The target is a DUF1376 domain-containing protein from Candidatus Uhrbacteria.

Target sequence: MAEIETPKIDRGQERLSFPNDRKPKDEELEETKITNQWLKEKGPYFAACILLYQHWKINNDLSPSAPLALFGDVFREFDGNRAIKQDYISRAEVWLRKKFPDDFGNTY

Starting nanobody, numbered sequentially along the chain: QVQLVETGGGLVQPGGSLKLSCAASGSISRFVFMGWYRQAPGKQRELVATMDDDGFTFSEDSVKGRFTISRDNAKNTVYLQMNSLKPEDTAVYYCNAIGLRRRLLDYWGQGTQVTVSS

This is the structural model for those sequences.
């Protein structure tokens, strides 16, 4: 079962990854740093999922406006097509709610 | 520890087919995304196809209709069926898996060569 913790903000630094306990016993790899280059390489669907997830972990809400703006900054090829960008963010919300059902009161 | 091992690459003529496999050691239930990327000589690595843990897929336009990603959860294995291969598909193909547990972890295989040549 995955455990999700709120990201920490250190002095003078902003962490885009999800800090957790000290290096866990069953995981030895370093935490992945999330950059615009990394998001672009992963493609628009995955990037939308991660941007919405990061927003949710920091702000404890699913308001799409900031994730949508960040998504648009990564994928400039969608400039002028708000509907495509909104579709990616909406699909990401479906994914996020399914992945963390305890946090969203899933009644399915 | 997670290790990803790709197999199935090789030399094939244009129009031919290959099926790539990527076996993951460790817990596959932690992978929220699995996918395939490729890197041709002198080019940046690019996404080919990805699949989330619900089976939703995304593929680059250049491979849509020709390549199909699939998973076998019992074997912790992701596949890429590549049909109607073209010389521009020549590249090293990499398996990628994303874990989301306490933190986001990005796992890569060592790659398998696919060469499409007449």
């Amino acid at each position: 079962m995955a455990e999700i913790e709120t990201p920490k903000i250190d002095r003078g630094q902003e962490r885009l990854s999800f800090p957790n306990d000290r290096k866990p016993k069953d995981e030895e790899l370093e935490e992945t740093k999330i950059t615009n280059q990394w998001l672009k390489e992963k493609g628009p669907y995955f990037a939308a999922c991660i941007l919405l997830y990061q927003h949710w972990k920091i702000n404890n809400d699913l308001s799409p406006s900031a994730p949508l703006a960040l998504f648009g900054d990564v994928f400039r090829e969608f400039d002028g097509n708000r509907a495509i960008k909104q579709d990616y963010i909406s699909r990401a919300e479906v994914w996020l709610r399914k992945k963390f059902p305890d946090d969203f009161g899933n009644t399915y | 520890q997670v290790q990803l091992v790709e197999t199935g690459g090789g030399l094939v003529q244009p129009g031919g087919s290959l099926k790539l496999s990527c076996a993951a050691s460790g817990s596959i239930s932690r992978f929220v995304f699995m996918g395939w990327y490729r890197q041709a000589p002198g080019k940046q690595r690019e996404l080919v196809a990805t699949m989330d843990d619900d089976g939703f897929t995304f593929s680059e336009d250049s491979v849509k209709g020709r390549f199909t990603i699939s998973r076998d959860n019992a074997k912790n294995t992701v596949y890429l069926q590549m049909n109607s291969l073209k010389p521009e598909d020549t590249a090293v193909y990499y398996c990628n898996a994303i874990g989301l547990r306490r933190r986001l972890l990005d796992y890569w295989g060592q790659g398998t060569q696919v060469t499409v040549s007449s």

All structures are computed, and every change in binding reflects a model's assessment of the interface rather than a measurement.

## Mutant 1

Carrying R30Q+L104I, the nanobody is probably a stronger binder than the starting design, and it becomes the baseline. The pose shifts, and in CDR3 Ile104 trades leucine's packing on target Thr32 and Trp38 for Ile34, Tyr53 and Gln54, keeping Ile50 and adding a backbone-to-backbone hydrogen bond with Thr32. Binder position 30 has no lasting contact before or after, but neither edit can take sole credit.

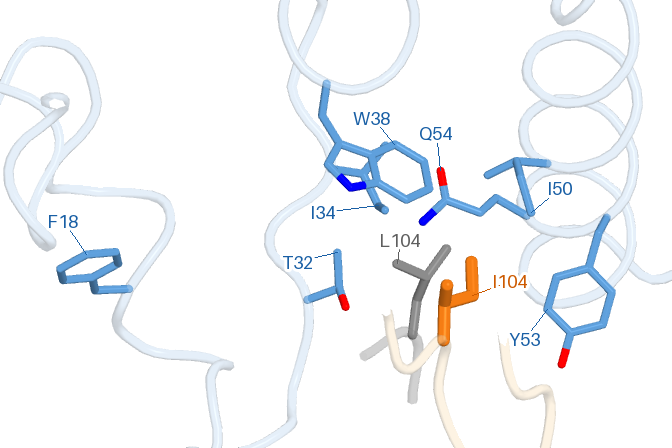
L104I beside target Thr32, Ile34, Ile50 and Tyr53, with the old side chain gray, the new one orange and target residues blue. In every panel, a dashed line is a polar contact in that particular model; the description keeps to bonds found in a majority of the models.

## Mutant 2

D53E+L105R+D106N+Y107F, compared with the baseline, is predicted to reduce affinity. Binder Asp106 forms a salt bridge with target Lys42 and hydrogen bonds with Thr32 and Trp38; neutral asparagine keeps only a Lys42 hydrogen bond and Trp38 packing. The longer binder Glu53 loses aspartate's bonds to target Trp95 and Lys99. Either loss could matter.

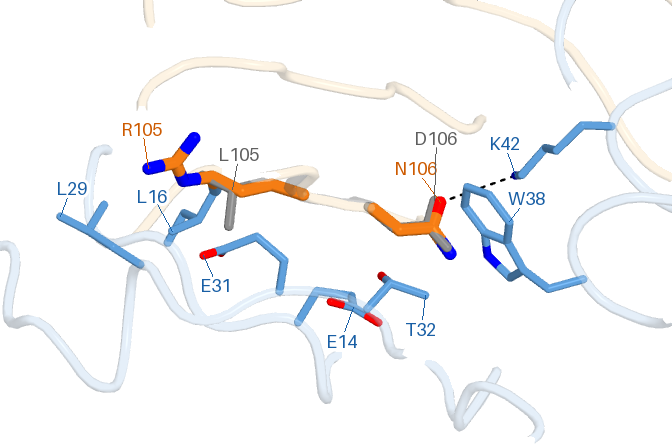
D106N and L105R near target Glu31, Trp38 and Lys42, with the old binder laid onto the new pose.

## Mutant 3

With L100V, the modelled binder holds the target about as firmly, and the baseline stays. The shorter CDR3 side chain still rests on target Tyr53 but no longer reaches Trp95, a contact that appears dispensable here.

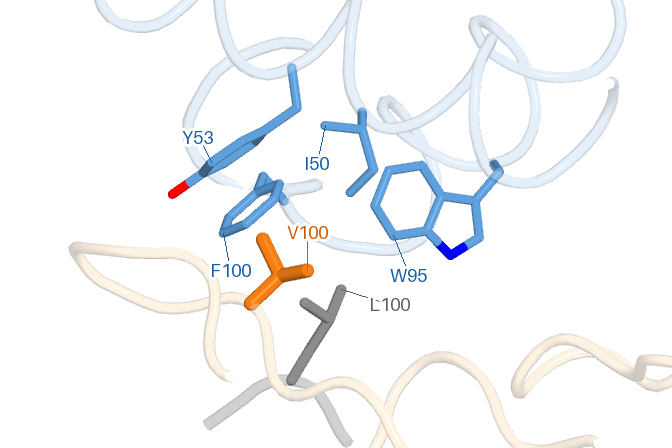
L100V among target Ile50, Tyr53, Trp95 and Phe100.

## Mutant 4

The F33L+D53R+I104L+L105R mutant is predicted to underperform the baseline badly. No reliable pose emerges, so only the old contacts offer clues. D53R puts a positive charge where the binder paired with target Lys99, a plausible source of repulsion, while F33L removes a ring from target Phe46, Cys49 and Trp95.

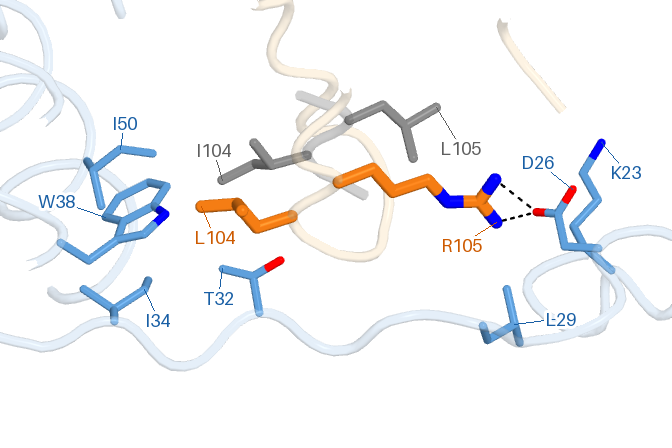
I104L and L105R near target Leu29, Thr32, Ile34 and Trp38.

## Mutant 5

Where M51I+R103Q+I104L+D106Y is introduced, predicted affinity falls sharply, and the binder cannot be placed with confidence. A bulky, neutral tyrosine at binder position 106 cannot reproduce the salt bridge to target Lys42. That is a likely cause, though the other edits may contribute.

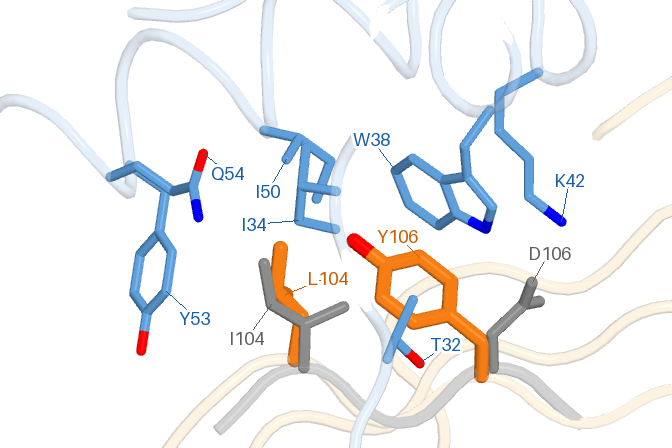
I104L and D106Y near target Thr32, Trp38 and Lys42, laid onto the baseline pose.

## Mutant 6

Carrying F33L+I104L+L105R+D106P, the nanobody is probably a far weaker binder than the baseline, again without a dependable pose. Proline at binder position 106 lacks both the charge that paired with target Lys42 and a backbone NH, so it may also disturb the backbone hydrogen bonding with Thr32.

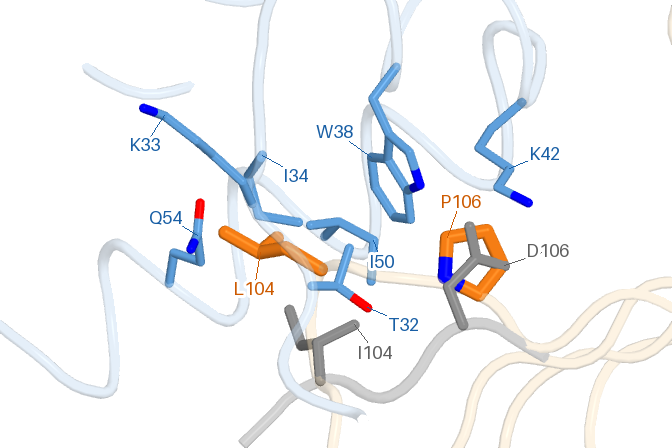
I104L and D106P near target Thr32, Trp38 and Lys42, laid onto the baseline pose.

## Mutant 7

D52P+F56L+I104T+L105I is expected to lower affinity relative to the baseline. In CDR2, Pro52 cannot keep aspartate's hydrogen bond to target Tyr45, and Leu56 loses phenylalanine's contact with Arg91. Binder Thr104 hydrogen bonds to target Gln54 but leaves Ile50 and Tyr53. New packing by binder Ile105 on target Leu29 apparently does not compensate.

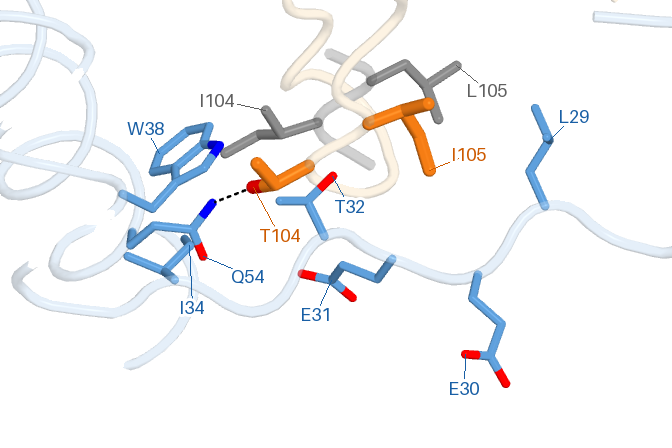
I104T and L105I near target Leu29, Thr32, Ile34 and Gln54.

## Mutant 8

With F33M+F56Y+R103Y+D106T, the modelled binder holds the target less firmly. Binder Thr106 still hydrogen bonds to target Thr32 but loses Trp38 and Lys42, and Met33 gives up target Trp95. The binder's tyrosines keep their predecessors' packing partners. As the pose shifts, framework Arg45 also loses its salt bridge to target Glu41.

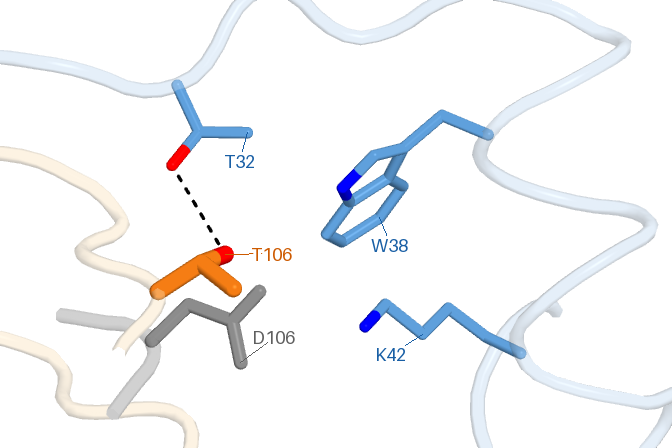
D106T beside target Thr32, Trp38 and Lys42.

## Mutant 9

Assessed alone, D106N is predicted to underperform the baseline by a wide margin, leaving no trustworthy pose. Asparagine is nearly the same size as aspartate, which implicates the lost charge opposite target Lys42. The contacts do not explain why the same edit costs less in mutant 2.

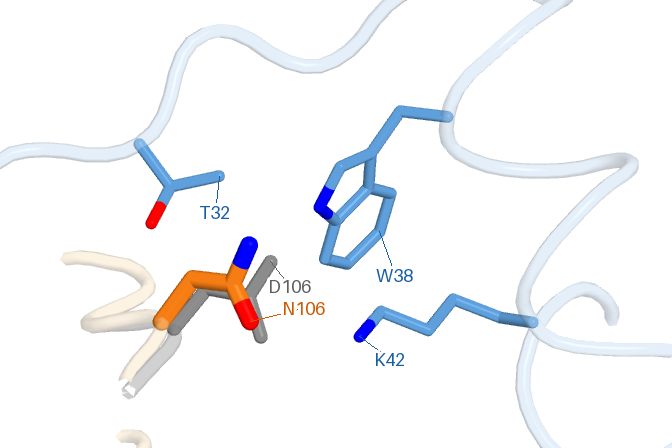
D106N beside target Thr32, Trp38 and Lys42, laid onto the baseline pose.

## Mutant 10

Where F33V+T50L+L100V+D106N is made, computed affinity drops steeply and no convincing pose remains. D106N does as much alone, so the result says little about replacing binder Phe33 and Thr50, which both lie against target Phe46.

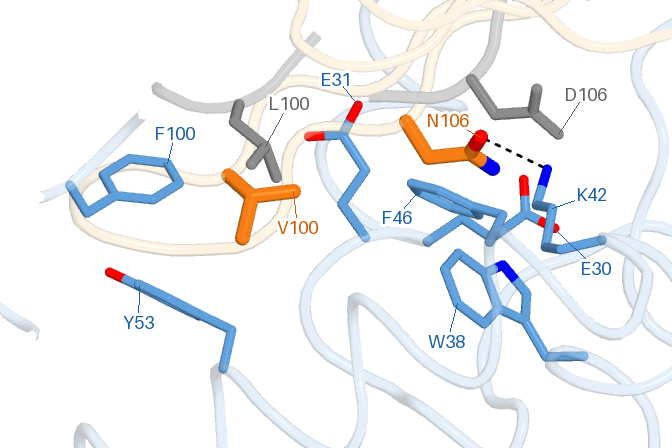
D106N and L100V with target Trp38, Lys42, Tyr53 and Phe100.

## Mutant 11

Carrying I104L, the nanobody probably binds about as well as the baseline, which stays. Binder Leu104 returns to target Thr32 and Trp38, leaves Ile34, Tyr53 and Gln54, and keeps its backbone bonds. Either hydrophobic residue seems to fit, so this reversion is unlikely to drive the losses in mutants 4 to 6. It also leaves the gain in mutant 1 without a clear explanation.

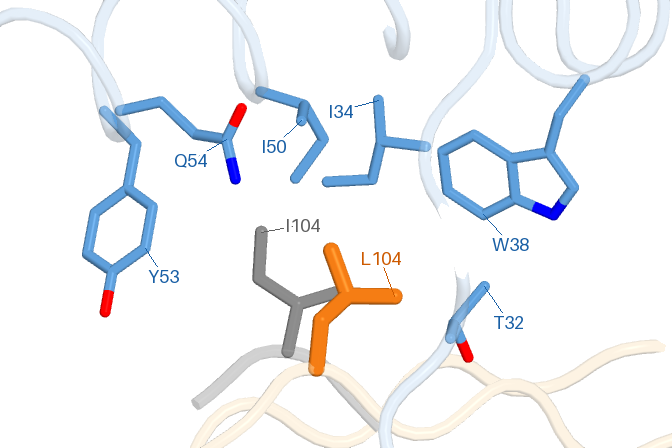
I104L among target Thr32, Ile34, Trp38, Ile50 and Tyr53.

## Mutant 12

D53I+F56W+F58I+D106M is predicted to reduce affinity greatly against the baseline, with no credible pose. Hydrophobic side chains replace the binder aspartates that pair with target Lys99 and Lys42, which probably outweighs the changes over Pro44, Tyr45 and Arg91.

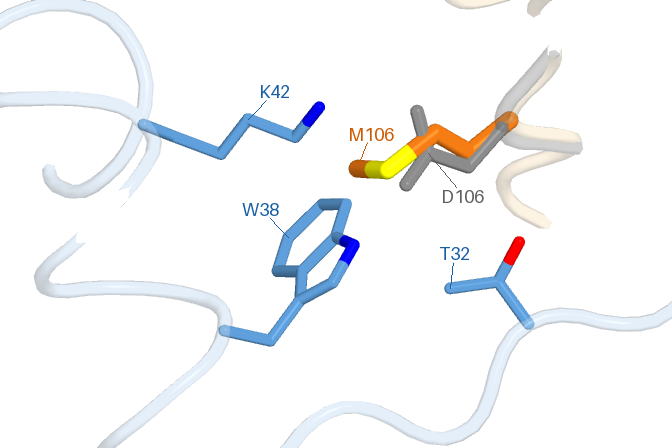
D106M beside target Thr32, Trp38 and Lys42, laid onto the baseline pose.

## Mutant 13

With T50W+F56Y, the binder is expected to grip the target less firmly. Binder Trp50 adds target Tyr45 to its Phe46 contact, but Tyr56 leaves Arg91. The pose shifts, breaking the hydrogen bonds from binder Asp52 and Asp53 to target Tyr45 and Trp95. The added bulk may displace CDR2.

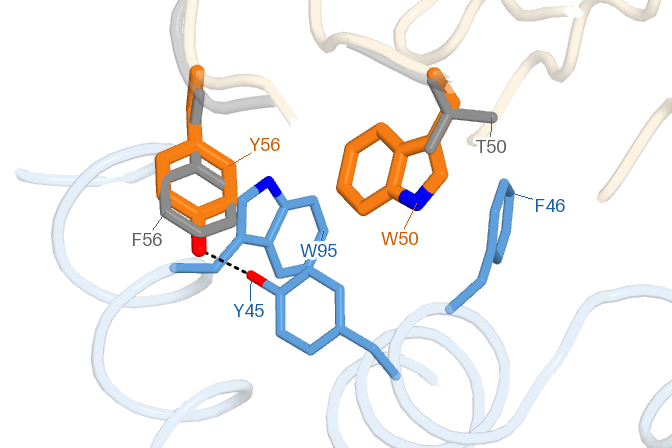
T50W and F56Y near target Tyr45, Phe46 and Trp95, with the old binder laid onto the new pose.

## Mutant 14

The T50N mutant is predicted to outperform the baseline and replaces it. Binder Thr50 packs on target Phe46, whereas asparagine hydrogen bonds to the backbone of Lys42, suggesting that a compact amide suits this spot. The shifted pose brings binder Phe33 onto target Tyr45 and loosens some contacts of binder Arg103 and Ile104.

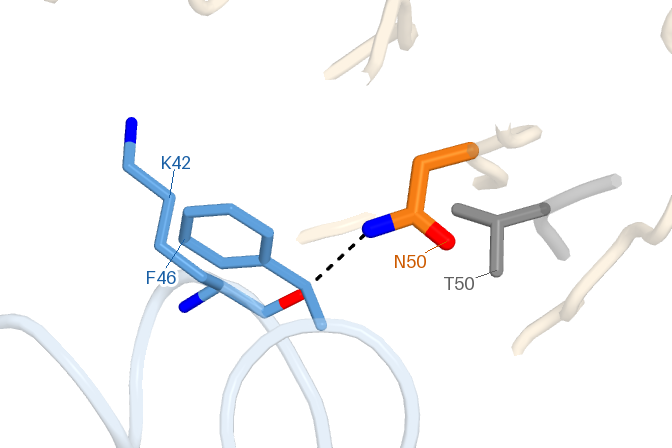
T50N beside target Lys42 and Phe46.

## Mutant 15

Where R101P is made, predicted affinity slips, and the edit is not kept. Binder Arg101 only grazes target Tyr53, and proline makes no lasting contact. The effect may be indirect, through the shape of CDR3: binder Ile98 moves from target Phe46 to Trp38 and Lys42, while binder Phe33 leaves target Tyr45.

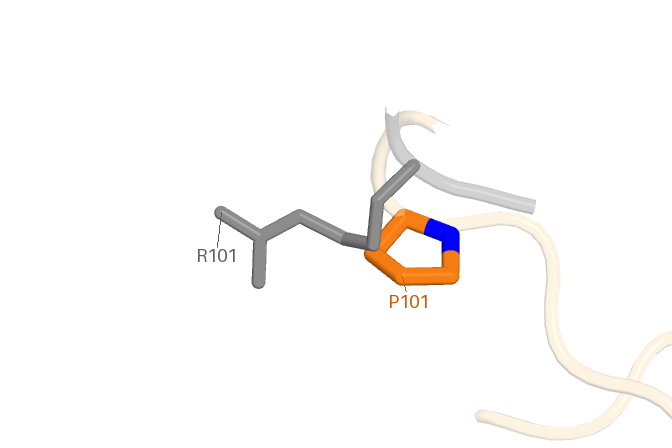
R101P, with no target residue close enough to be drawn.

## Mutant 16

Carrying I28Y+S29F+F33L+R101P, the nanobody is probably a stronger binder than the baseline, and all of these edits are kept. In CDR1, Tyr28 reaches target Pro24, which isoleucine did not, while Leu33 keeps Phe46 and Trp95 but drops Tyr45 and Cys49. Binder Phe29 and Pro101 make no stable contact. The pose shifts, and binder Phe58 gains target Tyr88. Since R101P alone is unfavorable, the gain presumably involves the CDR1 edits, though none is isolated.

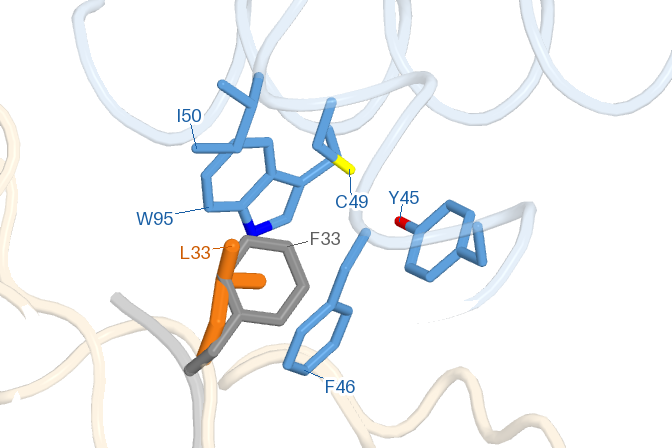
F33L among target Tyr45, Phe46, Cys49 and Trp95.

## What the predictions favor

The best design is mutant 16, which carries I28Y+S29F+R30Q+F33L+T50N+R101P+L104I. It is predicted to bind far better than the starting nanobody, with moderate confidence in its interface.

Final sequence: QVQLVETGGGLVQPGGSLKLSCAASGSYFQFVLMGWYRQAPGKQRELVANMDDDGFTFSEDSVKGRFTISRDNAKNTVYLQMNSLKPEDTAVYYCNAIGLPRRILDYWGQGTQVTVSS

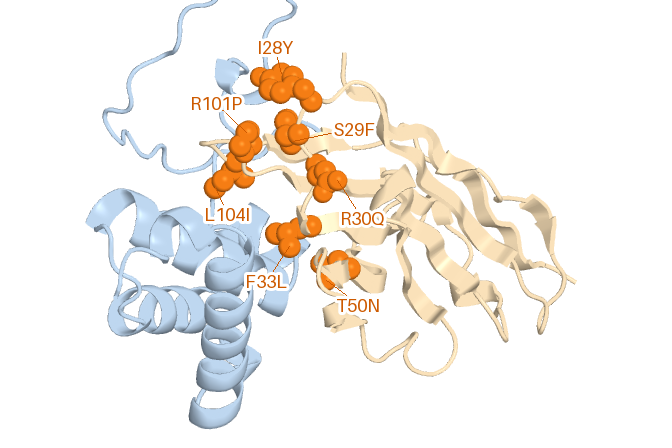
The final complex, with the target pale blue, the binder pale orange and side chains that differ from the start as orange spheres.

The predictions most clearly favor aspartate at binder position 106, bonded to target Thr32, Trp38 and Lys42. Every mutant replacing it fares worse. The CDR2 aspartates also appear worth keeping: Asp52 for target Tyr45, Asp53 for Trp95 and Lys99, and Asp54, which is never varied, for Lys98. Binder position 50 favors asparagine, which reaches the target's Lys42 backbone.

Around these polar anchors, the models favor hydrophobic packing: leucine or phenylalanine at binder position 33 against target Phe46 and Trp95, leucine or valine at 100 against Tyr53, and isoleucine or leucine at 104 against Ile50. Binder Phe56 and Phe58 cover target Tyr45 and Pro44, and Tyr28 may usefully extend the interface to Pro24.

The changes to avoid are neutralizing binder Asp106 and introducing Pro101 on its own. Less certainly, because they occur only alongside other edits, the predictions also disfavor replacing binder Asp53 or Phe56 and adding a bulky side chain at position 50.